# Interface replacements in a nanobody against an Anaerovibrio DUF3168 protein

The starting design is a nanobody (VHH) modelled against the strands and an adjoining loop of a DUF3168 domain-containing protein from Anaerovibrio.

Starting design: QVQLVESGGGLVQPGRSLRLSCAASGYTFLILLMAWYRQAPGKQRELVASIFIDGLARYADSVKGRFTISRDNGKNTVYLQMNSLKPEDTAVYYCNVNSSDYWGQGTQVTVSS

Target: MEILKNVISELKQQLKISVYHHYSPNNRDFPNIVYSVISDTPGLHGDDKELNSNITIRLYVITKDGVYYELQKAINNIMVNLGFSRGQSAELTQDSYKVKTLDFKISI

Predicted starting complex, target first:
Amino acid sequence: MEILKNVISELKQQLKISVYHHYSPNNRDFPNIVYSVISDTPGLHGDDKELNSNITIRLYVITKDGVYYELQKAINNIMVNLGFSRGQSAELTQDSYKVKTLDFKISI
Amino acid sequence: QVQLVESGGGLVQPGRSLRLSCAASGYTFLILLMAWYRQAPGKQRELVASIFIDGLARYADSVKGRFTISRDNGKNTVYLQMNSLKPEDTAVYYCNVNSSDYWGQGTQVTVSS
């Protein structure tokens, strides 16, 4: 999916942090991002065929200190410039790790 | 050392249910992803289901609608509710964390009349 390649490239280049498709058991470079596509649904119907797709990407922003403000602002700016709209976000903690989820949606 | 302990397997008739559990301990890293794999005799281990720390789950096509993966982050334990079991589900089931090389002994599930 070409838009996903663009997202990954822009996040890596502009944030200078690691961006992973799945997990990494050796994630020691904080902050980092793990991403997943959480929906790829039909957006419109015409003559019983799909005309576009609705895609939601979830970013798992992982830190040790829980300081997200500047990173989240940068992520939001990058994703909006790529044509995404913001979705819901949430914060989770496991042991000493802080995880913030950010959803971004696009119709393509 | 990371330890993965699977339990809950057994011998059941087709159409019945089982619930598997796996507890993770000894890790020094974030467990972002937990998963169940299965391996039948003479076959390669295959992914059955996976679940992220926030509950986002994915399933192999062969188990969609019948199996449900869940996790308890406070206990770092992953579960697999297996409903409508078929003979084709017969395998040793293994849990995994973060797509790592760590594996436990697994738990045997046998579906037979």

Numbering is sequential along each chain and follows no antibody scheme. In CDR1, L30 rests against target I62, Q94 and Y97, and L32 against target Y23, V34 and Y60. In CDR2, F52, I53 and D54 gather around target Y60, with D54 also forming a salt bridge to target R58. CDR3 meets target Y23 through N98.

All structures and outcomes come from computational predictions, and none is measured. Each trial modifies the best design so far, the incumbent, and is compared with it.

## Trial 1: L33Y

L33Y in CDR1 gives a predicted gain and is carried forward. Neither leucine nor tyrosine makes a consistent contact with the target here, so the contacts do not explain the improvement.

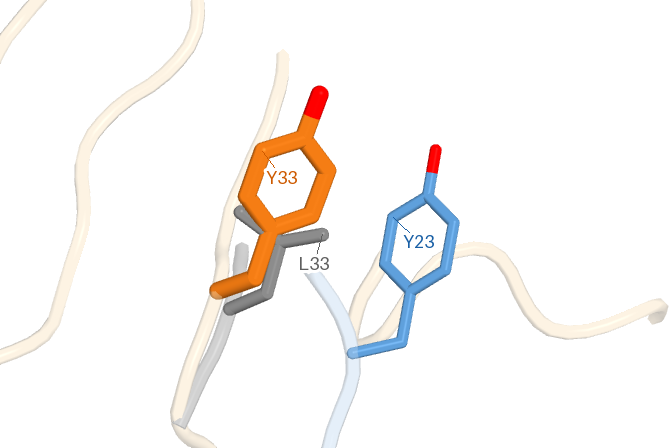
L33Y near target Y23, with the old side chain in gray, the new one in orange and the target in blue. The close-ups each come from a single predicted structure, whose polar contacts are dashed; some don't hold up in repeat predictions, and the text doesn't count them.

## Trial 2: F29G

F29G in CDR1 leaves predicted affinity essentially unchanged, and the incumbent stays. Both residues only graze target Y97, suggesting that the phenyl ring contributes little.

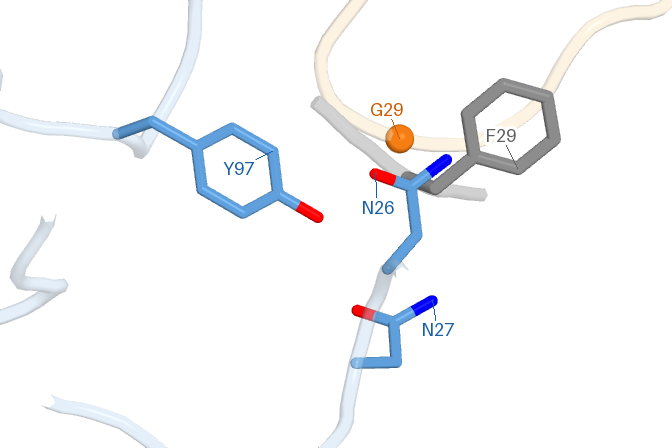
F29G with target N26, N27 and Y97.

## Trial 3: L30M

L30M in CDR1 is predicted to impair binding and is dropped. Leucine sits against target I62, Q94 and Y97, whereas the methionine variant cannot be placed reliably. A flexible, unbranched chain may fit this site less well despite being hydrophobic.

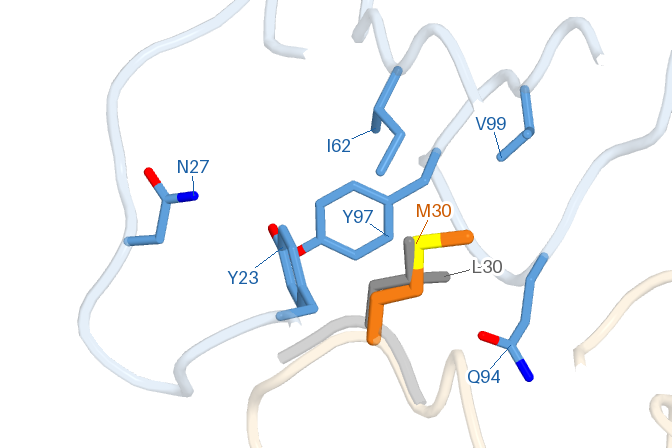
L30M with target Y23, N27, I62, Q94, Y97 and V99.

## Trial 4: R58F

R58F in the binder's CDR2 is predicted to stabilize the complex and is kept. Arginine's hydrogen bond to the backbone of target V37 gives way to glancing contact with target S36, V37 and I38. Elsewhere, binder L32 gains packing against target Y23, while binder D54 loses target T101. An uncharged ring may suit the neighborhood of I38, though such light contact makes this tentative.

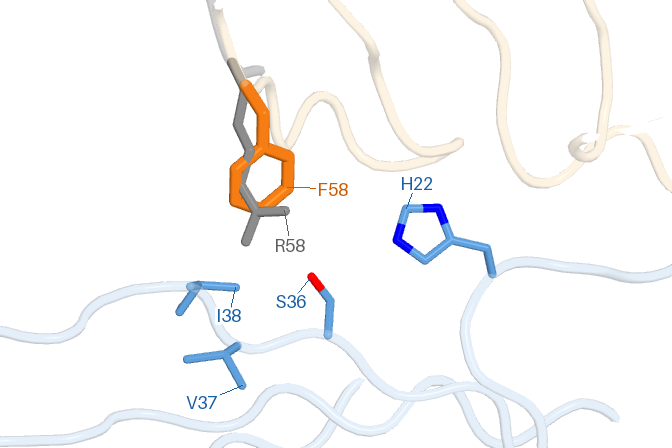
Binder R58F with target H22, S36, V37 and I38.

## Trial 5: L30W and F52H

Together, L30W in CDR1 and F52H in CDR2 cause a large predicted loss and are discarded. In the incumbent, L30 meets target I62, Q94 and Y97, and F52 meets target H22, S36 and Y60. The variant has no dependable pose. Tryptophan may be too bulky or histidine too polar, but their effects cannot be separated.

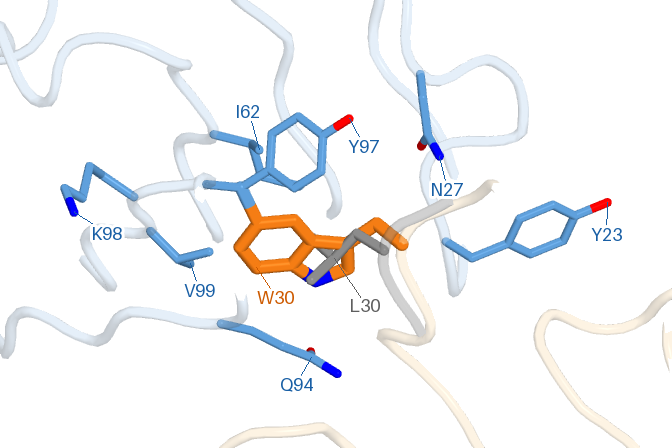
L30W with target Y23, N27, I62, Q94, Y97, K98 and V99.

## Trial 6: L32F

With L32F in CDR1, the nanobody is predicted to bind more weakly, so leucine stays. Both side chains contact target Y23, V34, Y60 and I62. However, binder Y33 loses its packing against target H22, while framework N76 gains a hydrogen bond to target Q94. The larger ring may displace its neighbors in the loop.

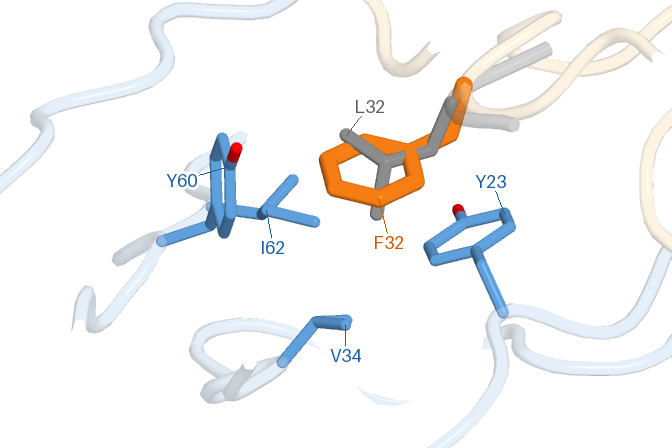
L32F with target Y23, V34, Y60 and I62.

## Trial 7: D54S

D54S in CDR2 is predicted to destabilize the complex severely and is rejected. Aspartate forms a salt bridge with target R58 and both hydrogen-bonds to and lies against target Y60. With serine, the binder's placement becomes uncertain, plausibly because a short, neutral side chain cannot replace the carboxylate.

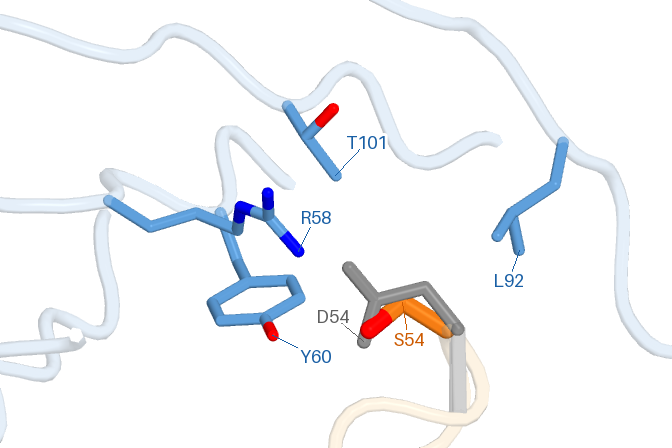
D54S laid onto the incumbent's pose, with target R58, Y60, L92 and T101.

## Trial 8: F58Y and S99R

For F58Y in CDR2 combined with S99R in CDR3, predicted affinity is lower, and neither is kept. Serine only brushes target H22 and Y23, whereas arginine packs against H22 and hydrogen-bonds to it. Binder Y33 loses its contact with that histidine, and binder Y58 lacks phenylalanine's light contact with target S36, V37 and I38. Arginine may compete with Y33, but either replacement could be responsible.

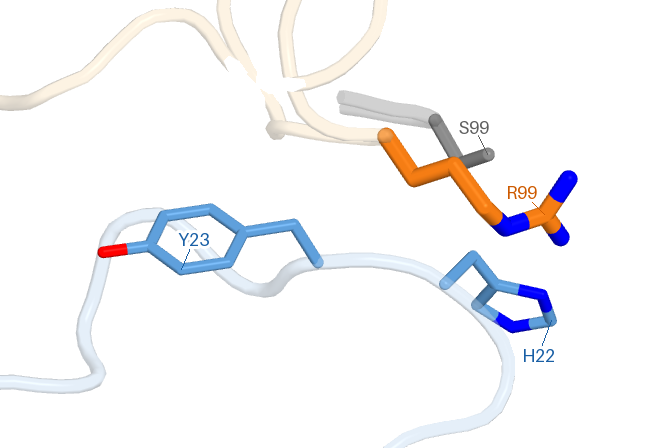
S99R with target H22 and Y23.

## Trial 9: F29G and L32V

The CDR1 pair F29G and L32V is predicted to improve binding, and both enter the incumbent. Where phenylalanine skimmed target Y97, glycine's backbone hydrogen-bonds to target Y23. Valine retains target V34 and Y60, gives up Y23 and I62, and adds H22.

Main-chain hydrogen bonds now join binder V32 and Y33 to target H22, and binder L30 to target S24, while binder I31 settles against target Y23. Binder I53 and D54 lose packing against target L92 and Y60, respectively, and framework N73 loses a backbone hydrogen bond to target Q94.

Smaller residues may let CDR1 lie closer along the target loop. F29G alone was neutral earlier, but L32V is untested alone, so the gain belongs to the pair.

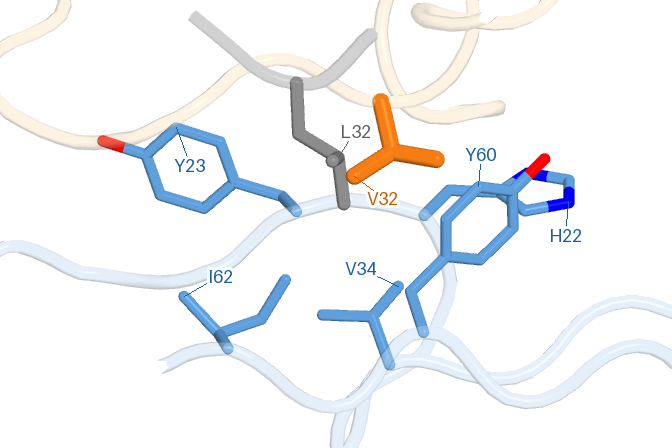
L32V with target H22, Y23, V34, Y60 and I62.

## Trial 10: Y33L

The CDR1 reversion Y33L brings a large predicted loss, and tyrosine stays. Leucine still touches target H22 but lacks the main-chain hydrogen bond to it. Binder G29 and I31 also lose their contacts with target Y23, although framework N73 regains its bond to target Q94. An aromatic ring may help align CDR1 with the target loop.

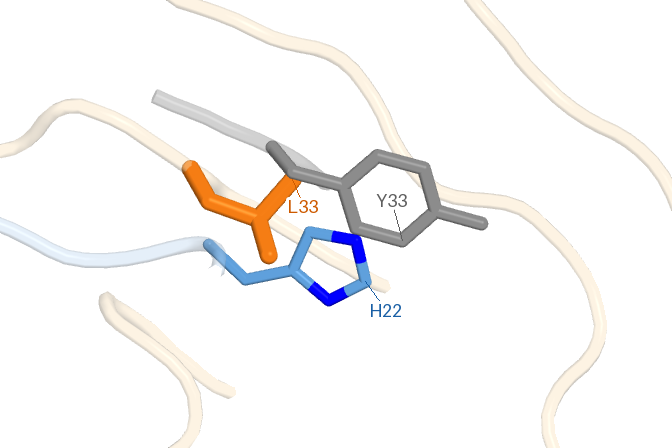
Y33L with target H22.

## Trial 11: L56T

With L56T in CDR2, the design is predicted to bind more tightly and becomes the incumbent. Leucine's packing against target I38 is exchanged for a hydrogen bond to target R58, and binder F52 loses contact with target Y60. A small hydroxyl-bearing residue probably suits the nearby charged arginine better.

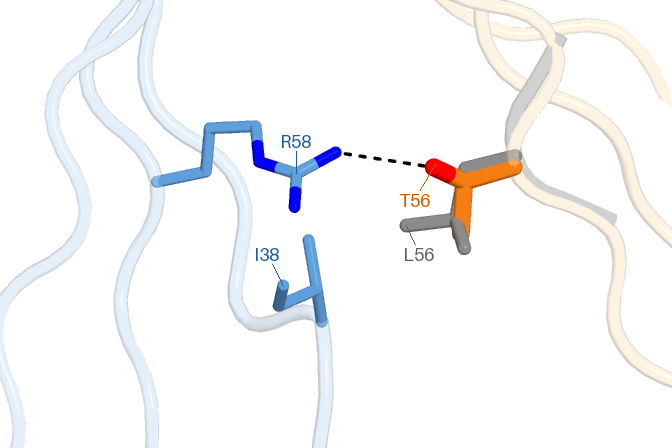
L56T with target I38 and R58.

## Trial 12: I31T and N98L

I31T in CDR1 and N98L in CDR3 are together predicted to impair binding greatly and are dropped. Isoleucine's packing against target Y23 fades to marginal contact with H22 and Y23, while binder position 98 keeps target Y23 but loses H22. Binder Y33 and S99 also lose their hydrogen bonds to H22. Renewed packing of binder F52 against target Y60 and binder I53 against target L92 apparently cannot offset the looser hold on the loop. Neither replacement can be blamed individually.

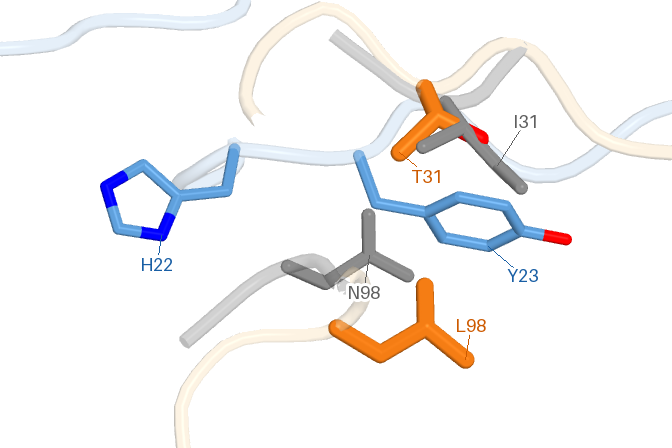
N98L and I31T with target H22 and Y23.

## Trial 13: T28V

After T28V in CDR1, predicted affinity is much lower, so threonine remains. Threonine only skirts target Y23, N26 and Y97. Valine packs against Y23, but binder Y27 and G29 lose their contacts with it. Backbone bonding shifts toward target S24, and binder D54 loses its hydrogen bond to target Y60. The added hydrophobic contact may pull the loop out of position.

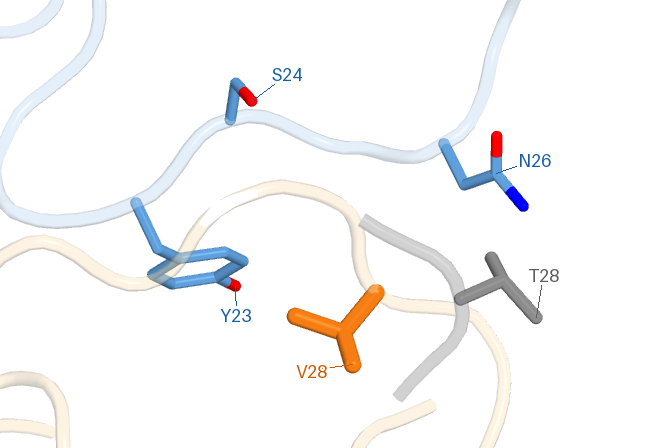
T28V with target Y23, S24 and N26.

## Trial 14: L30I

L30I in CDR1 is predicted to destabilize the complex strongly and is rejected. Isoleucine keeps the main-chain bond to target S24 and packing against target I62 and Y97, but loses Q94. Binder F52 regains target Y60, and framework N73 bonds to Q94. Branching nearer the backbone may fit poorly, though these modest changes hardly explain so large a loss.

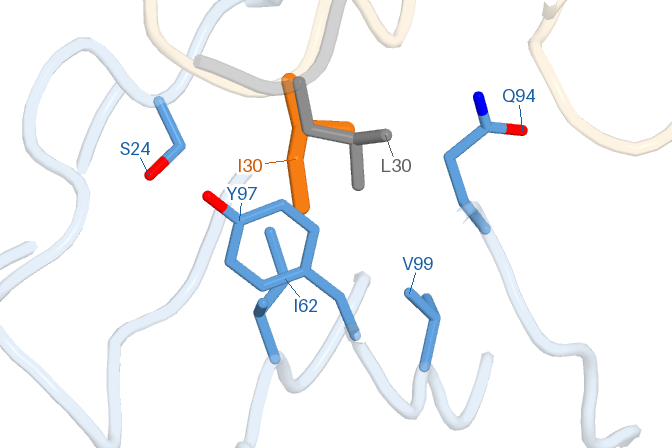
L30I with target S24, I62, Q94, Y97 and V99.

## Trial 15: Y33F

Y33F in CDR1 is predicted to be about neutral, and the incumbent keeps tyrosine. Phenylalanine preserves both the packing and the main-chain bond with target H22, suggesting that the hydroxyl is dispensable.

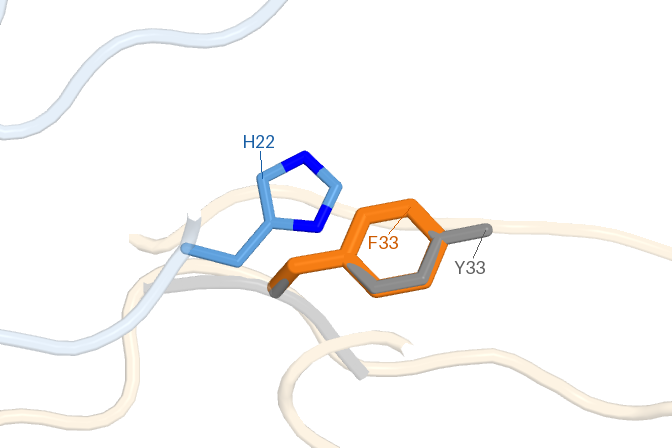
Y33F with target H22.

## Trial 16: L30D and D54G

Combining L30D in CDR1 with D54G in CDR2 produces a large predicted loss, and the incumbent stands. No trustworthy pose emerges. Aspartate introduces charge where leucine met target I62, Q94 and Y97, and glycine removes the carboxylate that engaged target R58 and Y60. Either change could account for the result.

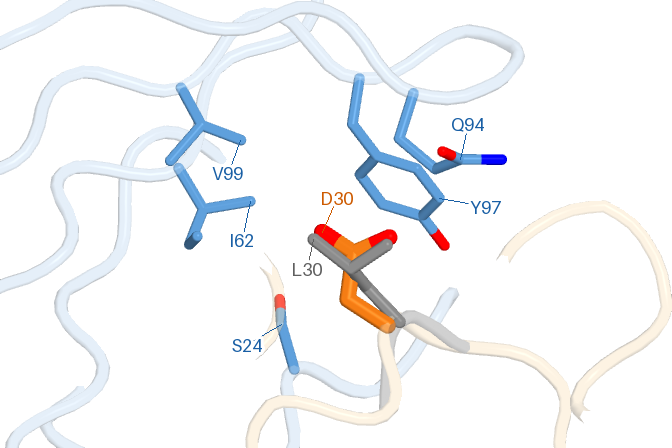
L30D laid onto the incumbent's pose, with target S24, I62, Q94, Y97 and V99.

## The final design and what the target favors

The best design comes from trial 11 and carries F29G, L32V, L33Y, L56T and R58F. Its predicted affinity is much higher than that of the starting design, and its interface is modelled with confidence.

Final design: QVQLVESGGGLVQPGRSLRLSCAASGYTGLIVYMAWYRQAPGKQRELVASIFIDGTAFYADSVKGRFTISRDNGKNTVYLQMNSLKPEDTAVYYCNVNSSDYWGQGTQVTVSS

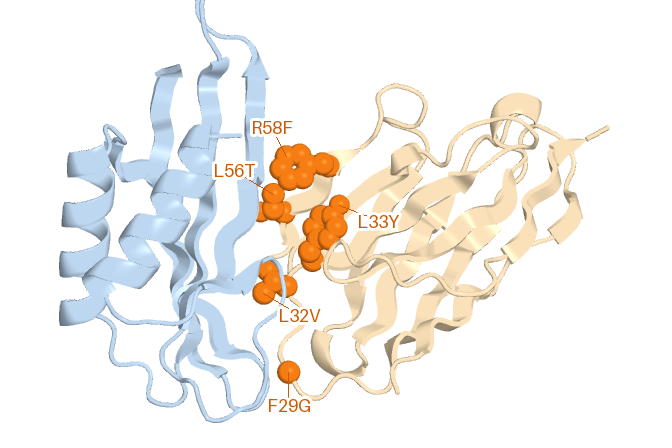
The final complex, with the target in pale blue, the binder in pale orange and side chains that differ from the start as orange spheres.

The predictions favor a CDR1 whose backbone pairs with the target loop from H22 to S24. That arrangement appears with the small binder residues G29 and V32 together and seems to need an aromatic ring, tyrosine or phenylalanine, at position 33. Binder Y27, I31, N98 and S99 add contacts around target H22 and Y23. At binder position 30, leucine is preferred against target I62, Q94 and Y97, even over methionine and isoleucine.

In CDR2, the predictions favor aspartate at 54 and threonine at 56 as partners for target R58, and phenylalanine at binder position 58 beside target I38. They disfavor removing the carboxylate at 54, enlarging position 32 to phenylalanine, or replacing T28 with valine. New contacts with target H22 or Y23 are best avoided when they cost CDR1 its existing hold on that loop.